Side-chain changes in a minibinder against an RPAP2 homolog

The starting design was a three-helix minibinder of 63 residues, set against a largely helical site on the RNA polymerase II subunit B1 CTD phosphatase RPAP2 homolog from Schizophora.

Target sequence: MSFKLEQLSKEKLLQAVRIKKQCNARAQLIVESLLERYVSEDDFLRKLPEINQCHYNDVVDERHILHLCSYPLCGEIIETVPQQQYQISTLTNKVYDITDRKKFCSPHCFKASEYIKSQMLTSPLWLRHQEIIPAFKVLK

Starting design: GPSEADYERMLAYFVRLAEEDGAEVTPELRAALMRIVRDELPVDALFTPEERERRQQRAASGQ

The predicted pose of the binder on its target:
């Protein structure tokens, strides 16, 4: 059954799909560029508005696979990675989930990464031209 | 990947585009748009065979 859409509406929907694909492709290129060992702060901050948290999570995961500290502004290499998902504190008798922490060379890099991620926009990438882009801040 | 809420926001945008030009968004159209958003249905499904043929001819001529 054909849909009752004006030809102009069909053209707009086609263009929206093309823009969606273009934005997703650009976001993937940004993810790949953030896998370099050394990424400047200016370059990093300029790229953040063009990706979502899911893309940032891909950066974290891919950097870890490459044996790099998952924080893009850190060039440290992680040669020995804990394989355990949990750690028990003998002082508190509590189990800690260290899965994400082990992807970073230090507690600082982990906190800095989470701080950036918390600031990221959640809107679809192709709608961001209509938004006020926040000034992303790096944890000092 | 996108959450269900992300898909709903994407769908709302596509529904708004259709409504801006006066289209009535039937349940059938809304379902098709959601499938397009999820990459389960190509956008070409919204075009008639004749419309698809004309678009192919324009692409071949370098439009």
């Amino acid at each position: 059954m054909s849909f009752k859409l004006e030809q102009l509406s069909k053209e707009k929907l086609l263009q929206a799909v093309r823009i969606k694909k273009q934005c997703n492709a650009r976001a993937q290129l940004i993810v790949e560029s953030l896998l370099e060992r050394y990424v400047s702060e200016d370059d990093f901050l300029r790229k953040l508005p063009e990706i979502n948290q899911c893309h940032y999570n891909d950066v974290v995961d891919e950097r870890h696979i490459l044996h790099l500290c998952s924080y893009p502004l850190c060039g440290e290499i992680i040669e020995t990675v804990p394989q355990q998902q949990y750690q028990i504190s003998t002082l508190t008798n509590k189990v800690y989930d260290i899965t994400d922490r082990k992807k970073f060379c230090s507690p600082h890099c982990f906190k800095a990464s989470e701080y950036i991620k918390s600031q990221m926009l959640t809107s679809p990438l192709w709608l961001r031209h209509q938004e006020i882009i926040p000034a992303f801040k790096v944890l000092k | 990947g996108p959450s269900e809420a992300d898909y709903e926001r994407m769908l709302a945008y596509f529904v708004r585009l259709a409504e801006e030009d006066g289209a009535e968004v039937t349940p059938e159209l809304r379902a098709a748009l959601m499938r397009i958003v999820r990459d389960e249905l190509p956008v070409d499904a919204l075009f008639t065979p004749e419309e698809r043929e004309r678009r192919q001819q324009r692409a071949a001529s370098g439009q």

The binder's first helix lay against target Leu13, Val17, Pro124 and Trp126, while its second helix and the following loop reached target Phe3, Leu13 and Leu14. Binder Asp21, Asp39, Glu51 and Arg58 formed salt bridges with target Lys12, Lys20, Lys10 and Glu11, respectively. All structures and binding effects described here are computed predictions, not experimental results. Each round changed the template, meaning the best design so far.

1. Arg55Ala with Arg58Ile scored far below the template. In the third helix, Arg58 had paired with target Glu11, while Arg55 had only grazed target Leu14. The variant could not be placed reliably; the missing charge pair is a plausible cause, but neither change was tested alone.

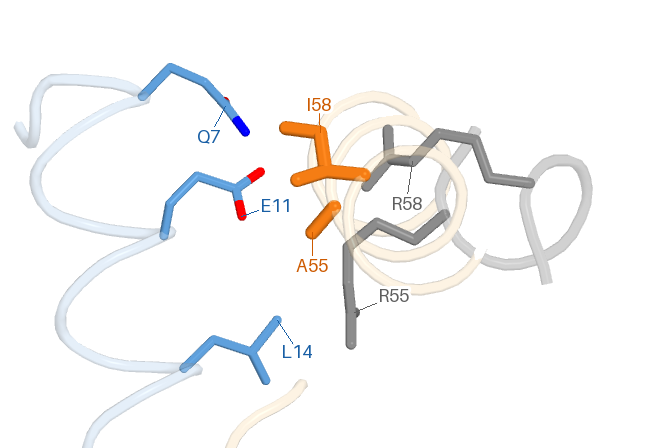
Arg55Ala and Arg58Ile laid onto the earlier pose by target Gln7, Glu11 and Leu14, with old side chains gray, new ones orange and target residues blue. Only one of the repeated predictions is pictured each time, with dashes for its possible hydrogen bonds; the text follows the consensus of the predictions, so the two can differ.

2. Asp39Gln was predicted to be very harmful. This loop aspartate had formed a salt bridge with target Lys20, which neutral glutamine cannot reproduce. No dependable pose emerged, suggesting that the charge mattered.

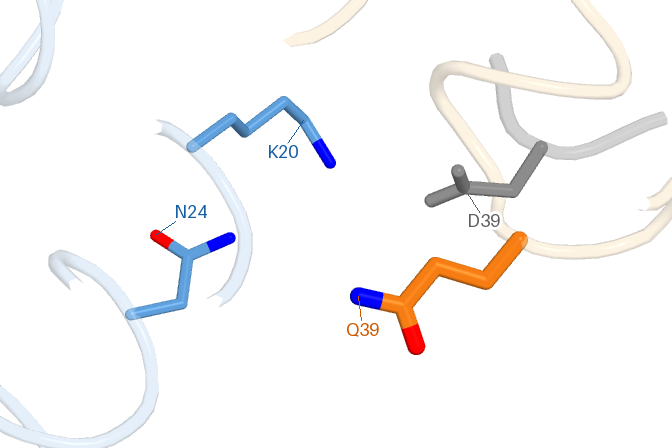
Asp39Gln near target Lys20 and Asn24.

3. Ala32Ile increased predicted affinity and entered the template. The alanine, in the second helix, had rested on target Phe3, yet isoleucine made no consistent target contact. The contacts did not explain the gain.

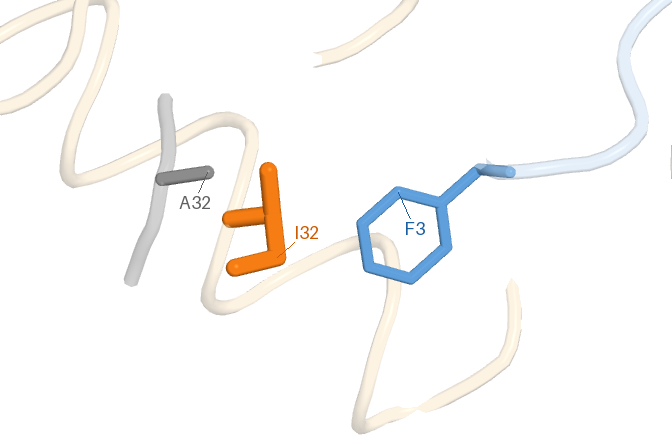
Ala32Ile with target Phe3.

4. Tyr13Ala sharply decreased predicted affinity. In the template, this first-helix tyrosine lay against target His129. Trimming it to a methyl group left the binder's placement uncertain, perhaps because the helix had too little packing elsewhere.

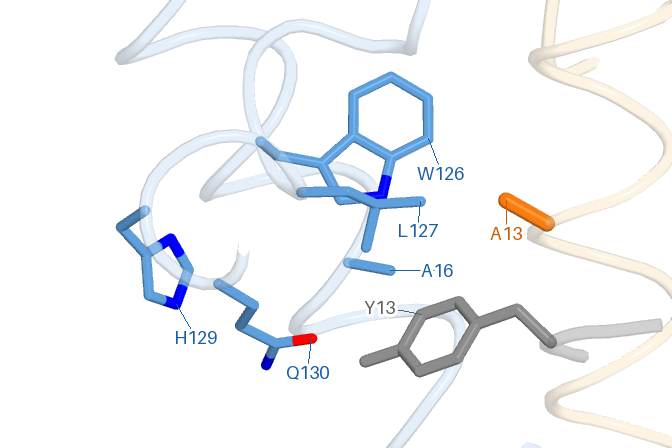
Tyr13Ala with target Ala16, Trp126, Leu127, His129 and Gln130.

5. Tyr13Ala with Ala18Phe scored above the template, and both were carried forward. Ala13 only brushed target Trp126 and Leu127, but Phe18 covered target Ser9 and Leu13, where alanine had scarcely reached the serine. Binder Arg9 also gained a hydrogen bond to the backbone of target Thr122. Comparison with round 4 credited the recovery to Phe18, probably through added hydrophobic packing.

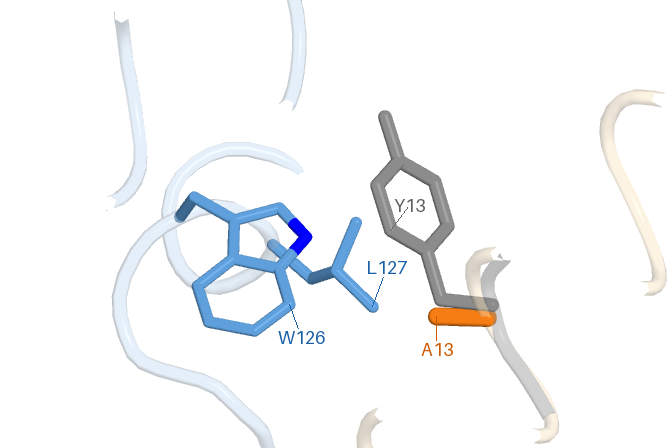
Tyr13Ala by target Trp126 and Leu127, with the old binder laid onto the new pose.

6. Leu17Lys with Phe47Tyr was predicted to be strongly harmful. First-helix Leu17 had packed against target Lys12 and Leu13, and loop residue Phe47 against target Lys10. No reliable pose remained. A positive charge beside target Lys12 may have been unfavorable, though the added hydroxyl could also have contributed.

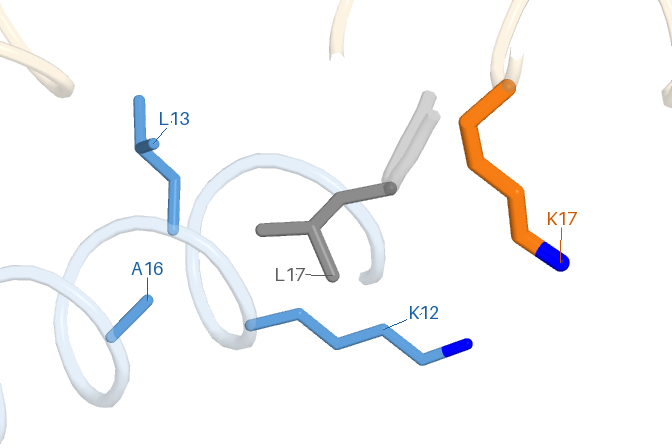
Leu17Lys laid onto the earlier pose near target Lys12, Leu13 and Ala16.

7. Gly1Val scored far below the template. Both versions of the N-terminal residue merely grazed target Cys54. Binder Val37 lost its backbone hydrogen bond to target Lys20, while binder Asp21 gained one to the backbone of target Ser9. This exchange did not readily explain so large a drop.

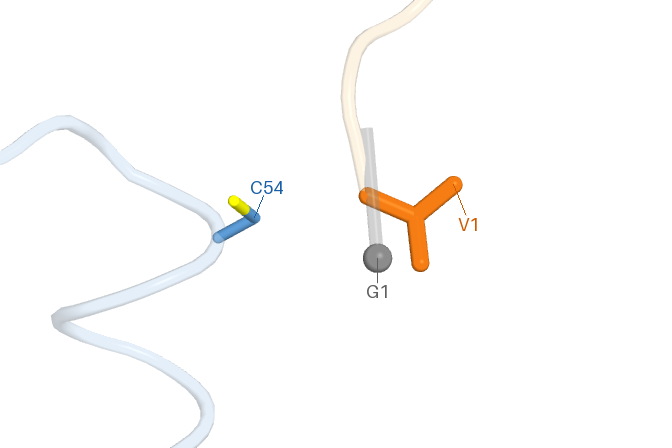
Gly1Val beside target Cys54.

8. With Phe47Trp, predicted affinity decreased steeply. The larger ring kept the packing on target Lys10 and extended it to target Glu11 and Leu14, but the bond from binder Val37 to target Lys20 disappeared. Accommodating the indole may have disturbed the fit elsewhere.

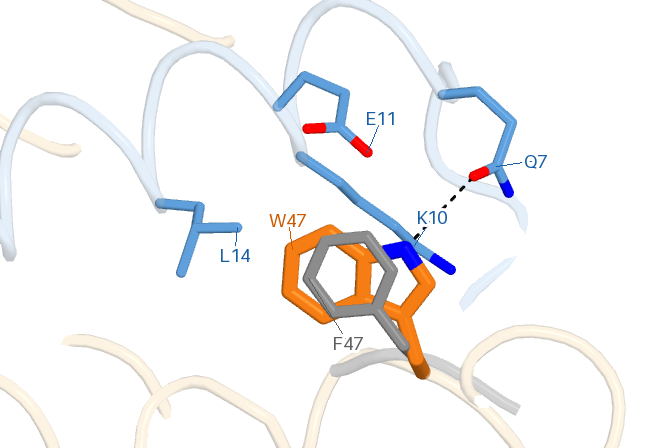
Phe47Trp among target Gln7, Lys10, Glu11 and Leu14.

9. Met10Asp with Phe14Leu, both in the first helix, was predicted to be very harmful. Methionine had covered target Pro124 and Trp126; aspartate instead touched target Lys20 and hydrogen-bonded to the tryptophan. Leucine kept phenylalanine's contacts with target Leu13 and Trp126 but missed Val17. Binder Asp39 also lost its salt bridge, so both packing and charge pairing may have suffered.

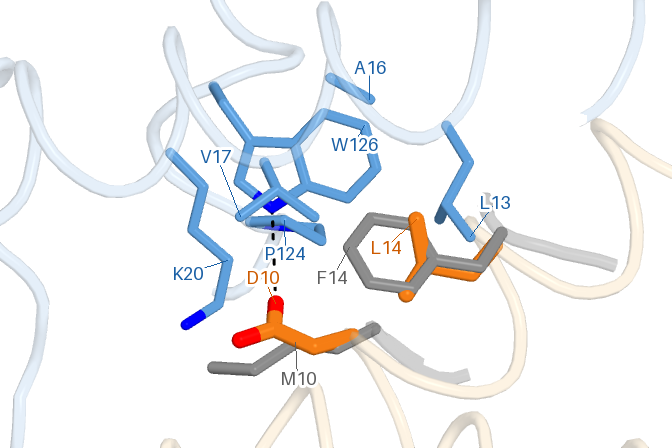
Met10Asp and Phe14Leu with target Leu13, Val17, Lys20, Pro124 and Trp126.

10. Phe14Leu with Phe18Ala scored below the template. The new leucine retained target Leu13 but lost Val17 and Trp126, and the alanine only skimmed target Ser9. Removing both rings probably thinned the cover over target Leu13, which binder Leu33 and Val43 also stopped packing against.

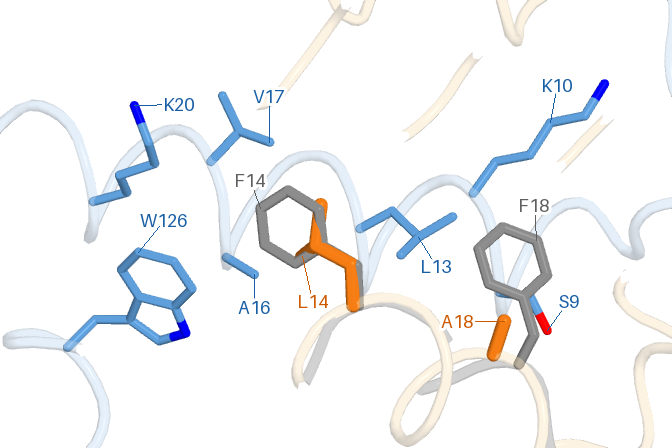
Phe14Leu and Phe18Ala with target Ser9, Leu13, Val17 and Trp126.

11. Arg9Ser with Val37Asp greatly decreased predicted affinity. The short serine gave up arginine's contacts with target Thr122 and Pro124. In the second helix, Asp37 kept the backbone bond to target Lys20 and added a salt bridge, but binder Asp39 lost its own, suggesting that the two acids competed.

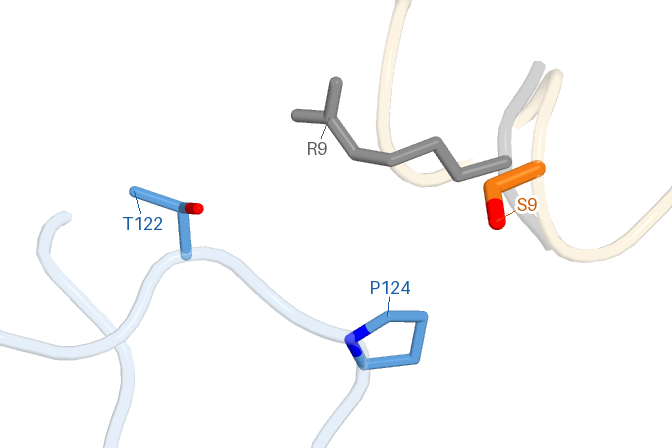
Arg9Ser near target Thr122 and Pro124.

12. Arg16Val with Leu17Phe scored far below the template. Arg16 had held no steady target contact, whereas Leu17 had fitted against target Lys12 and Leu13. The variant lacked a trustworthy pose. As in round 6, replacing the leucine was a possible but unisolated cause.

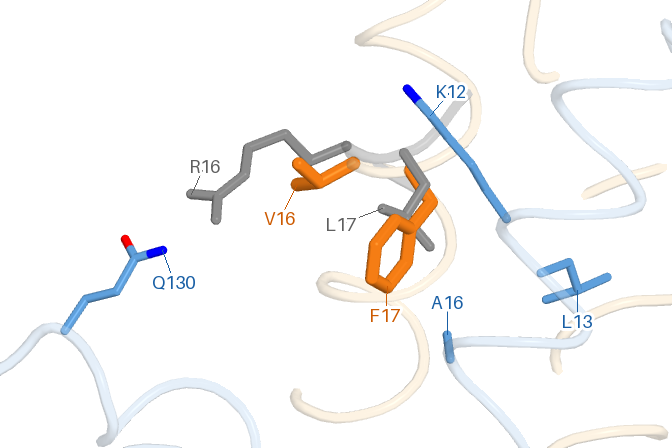
Arg16Val and Leu17Phe with target Lys12, Leu13, Ala16 and Gln130.

13. Asp21Ala with Arg54Lys was predicted to be highly harmful. Alanine touched target Ser9 but could supply neither aspartate's hydrogen bond to it nor the salt bridge with target Lys12. Binder position 54 lost only a glancing contact with target Gln7, making the aspartate the likelier explanation.

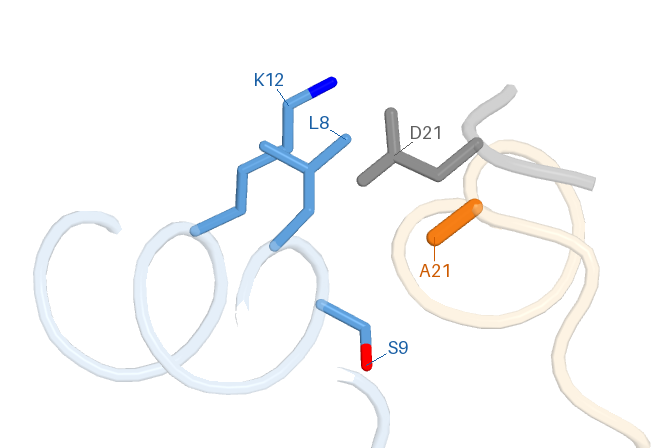
Asp21Ala with target Leu8, Ser9 and Lys12.

14. After Ala13Met with Arg55Gln, predicted affinity decreased sharply. Methionine packed more fully on target Trp126 and Leu127. Arg55, however, had been resting on target Glu11 and Leu14, and glutamine barely reached the latter. That loss may have outweighed the added packing.

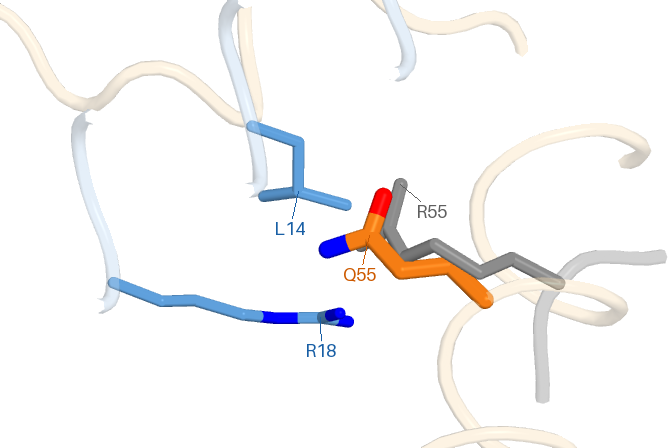
Arg55Gln by target Leu14 and Arg18, with the old binder laid onto the new pose.

15. Leu46Phe scored far below the template. This loop position kept its packing and backbone hydrogen bond with target Lys10, and the ring also reached target Leu13. Nothing in these contacts accounted for the decline.

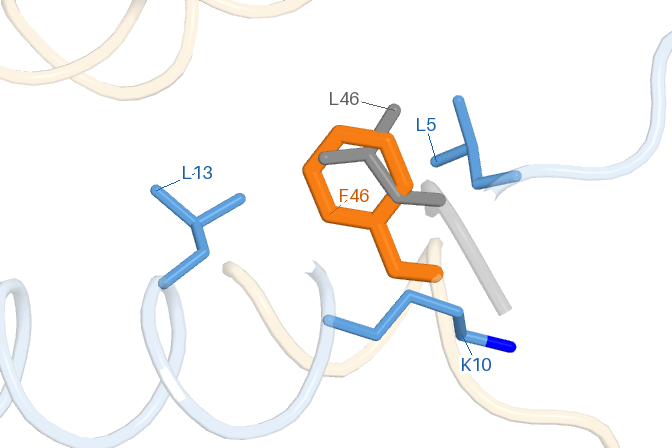
Leu46Phe with target Leu5, Lys10 and Leu13.

16. Leu33Met with Val43Tyr was predicted to be very harmful. Methionine largely lost leucine's contact with target Leu13. Valine had nestled against target Leu13, Leu14 and Val17; tyrosine kept only Leu14 and hydrogen-bonded to target Arg18. The binder shifted, perhaps to accommodate the ring, and its Arg9 let go of target Thr122.

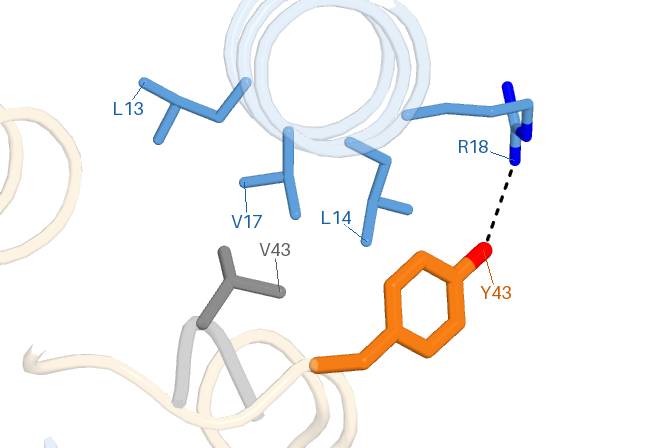
Val43Tyr among target Leu13, Leu14, Val17 and Arg18.

17. Val37Leu caused a large decrease in predicted affinity. The backbone hydrogen bond to target Lys20 gave way to a faint touch, suggesting that side-chain shape influenced where the main chain sat.

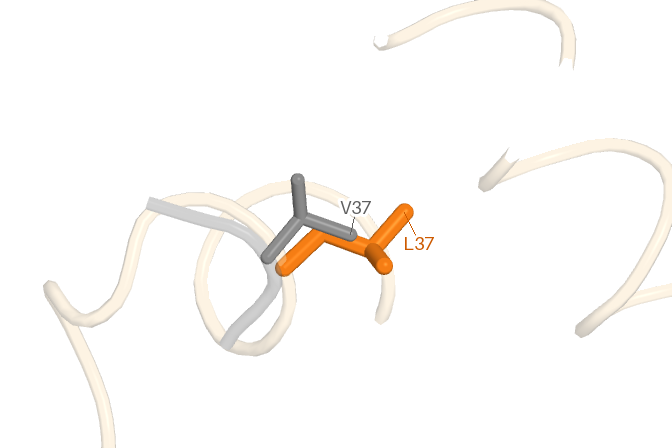
Val37Leu, with no target residue close enough to draw.

18. Ala13Pro scored far below the template. Alanine had only lightly touched target Trp126 and Leu127, yet the variant could not be positioned with confidence. Proline lacks the amide hydrogen that helical bonding needs and probably distorted the first helix.

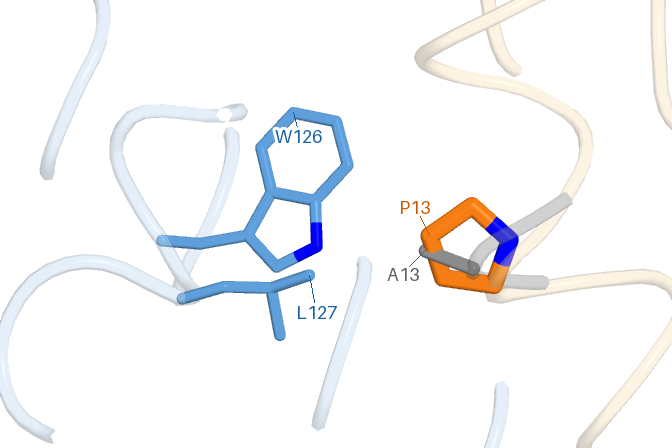
Ala13Pro near target Trp126 and Leu127.

19. Met10Glu with Val37Ala was predicted to be helpful, and both were kept. Glutamate traded methionine's packing on target Pro124 and Trp126 for a hydrogen bond to that tryptophan and a salt bridge with target Lys20. Ala37 preserved the backbone bond to the same lysine. Glutamate's extra reach may have allowed the bridge that aspartate missed in round 9, but neither change was isolated.

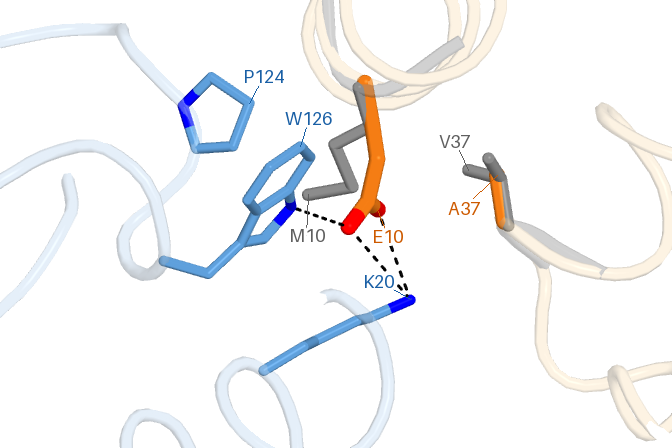
Met10Glu and Val37Ala with target Lys20, Pro124 and Trp126.

The design from round 19 was the best overall and scored far above the start. It carried Met10Glu, Tyr13Ala, Ala18Phe, Ala32Ile and Val37Ala.

Final design: GPSEADYERELAAFVRLFEEDGAEVTPELRAILMRIARDELPVDALFTPEERERRQQRAASGQ

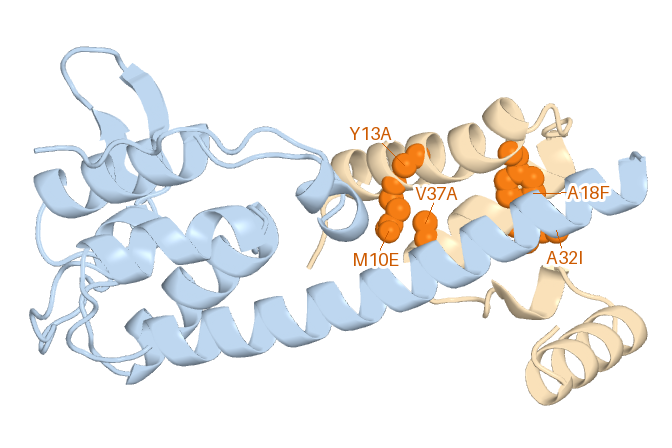
The final complex, with the target pale blue, the binder pale orange and side chains differing from the start as orange spheres.

The predictions favored a closely fitted hydrophobic center, with binder Phe14, Leu17, Phe18 and Val43 around target Leu13, and binder Leu46 and Phe47 against target Lys10. Around it they favored acids facing lysines: binder Asp21 for target Lys12, binder Glu10 and Asp39 for target Lys20, and the never-varied binder Glu51 for target Lys10. The best design also kept arginines at 9, 55 and 58, and had a small residue at 37 that preserved the backbone hydrogen bond.

They disfavored removing salt-bridging side chains, putting proline in the first helix, and trimming binder position 13 without the ring at 18. Extra bulk at binder positions 37, 46 and 47 also fared poorly, as it did in paired changes at 17 and 43, even where the larger side chain made new contacts.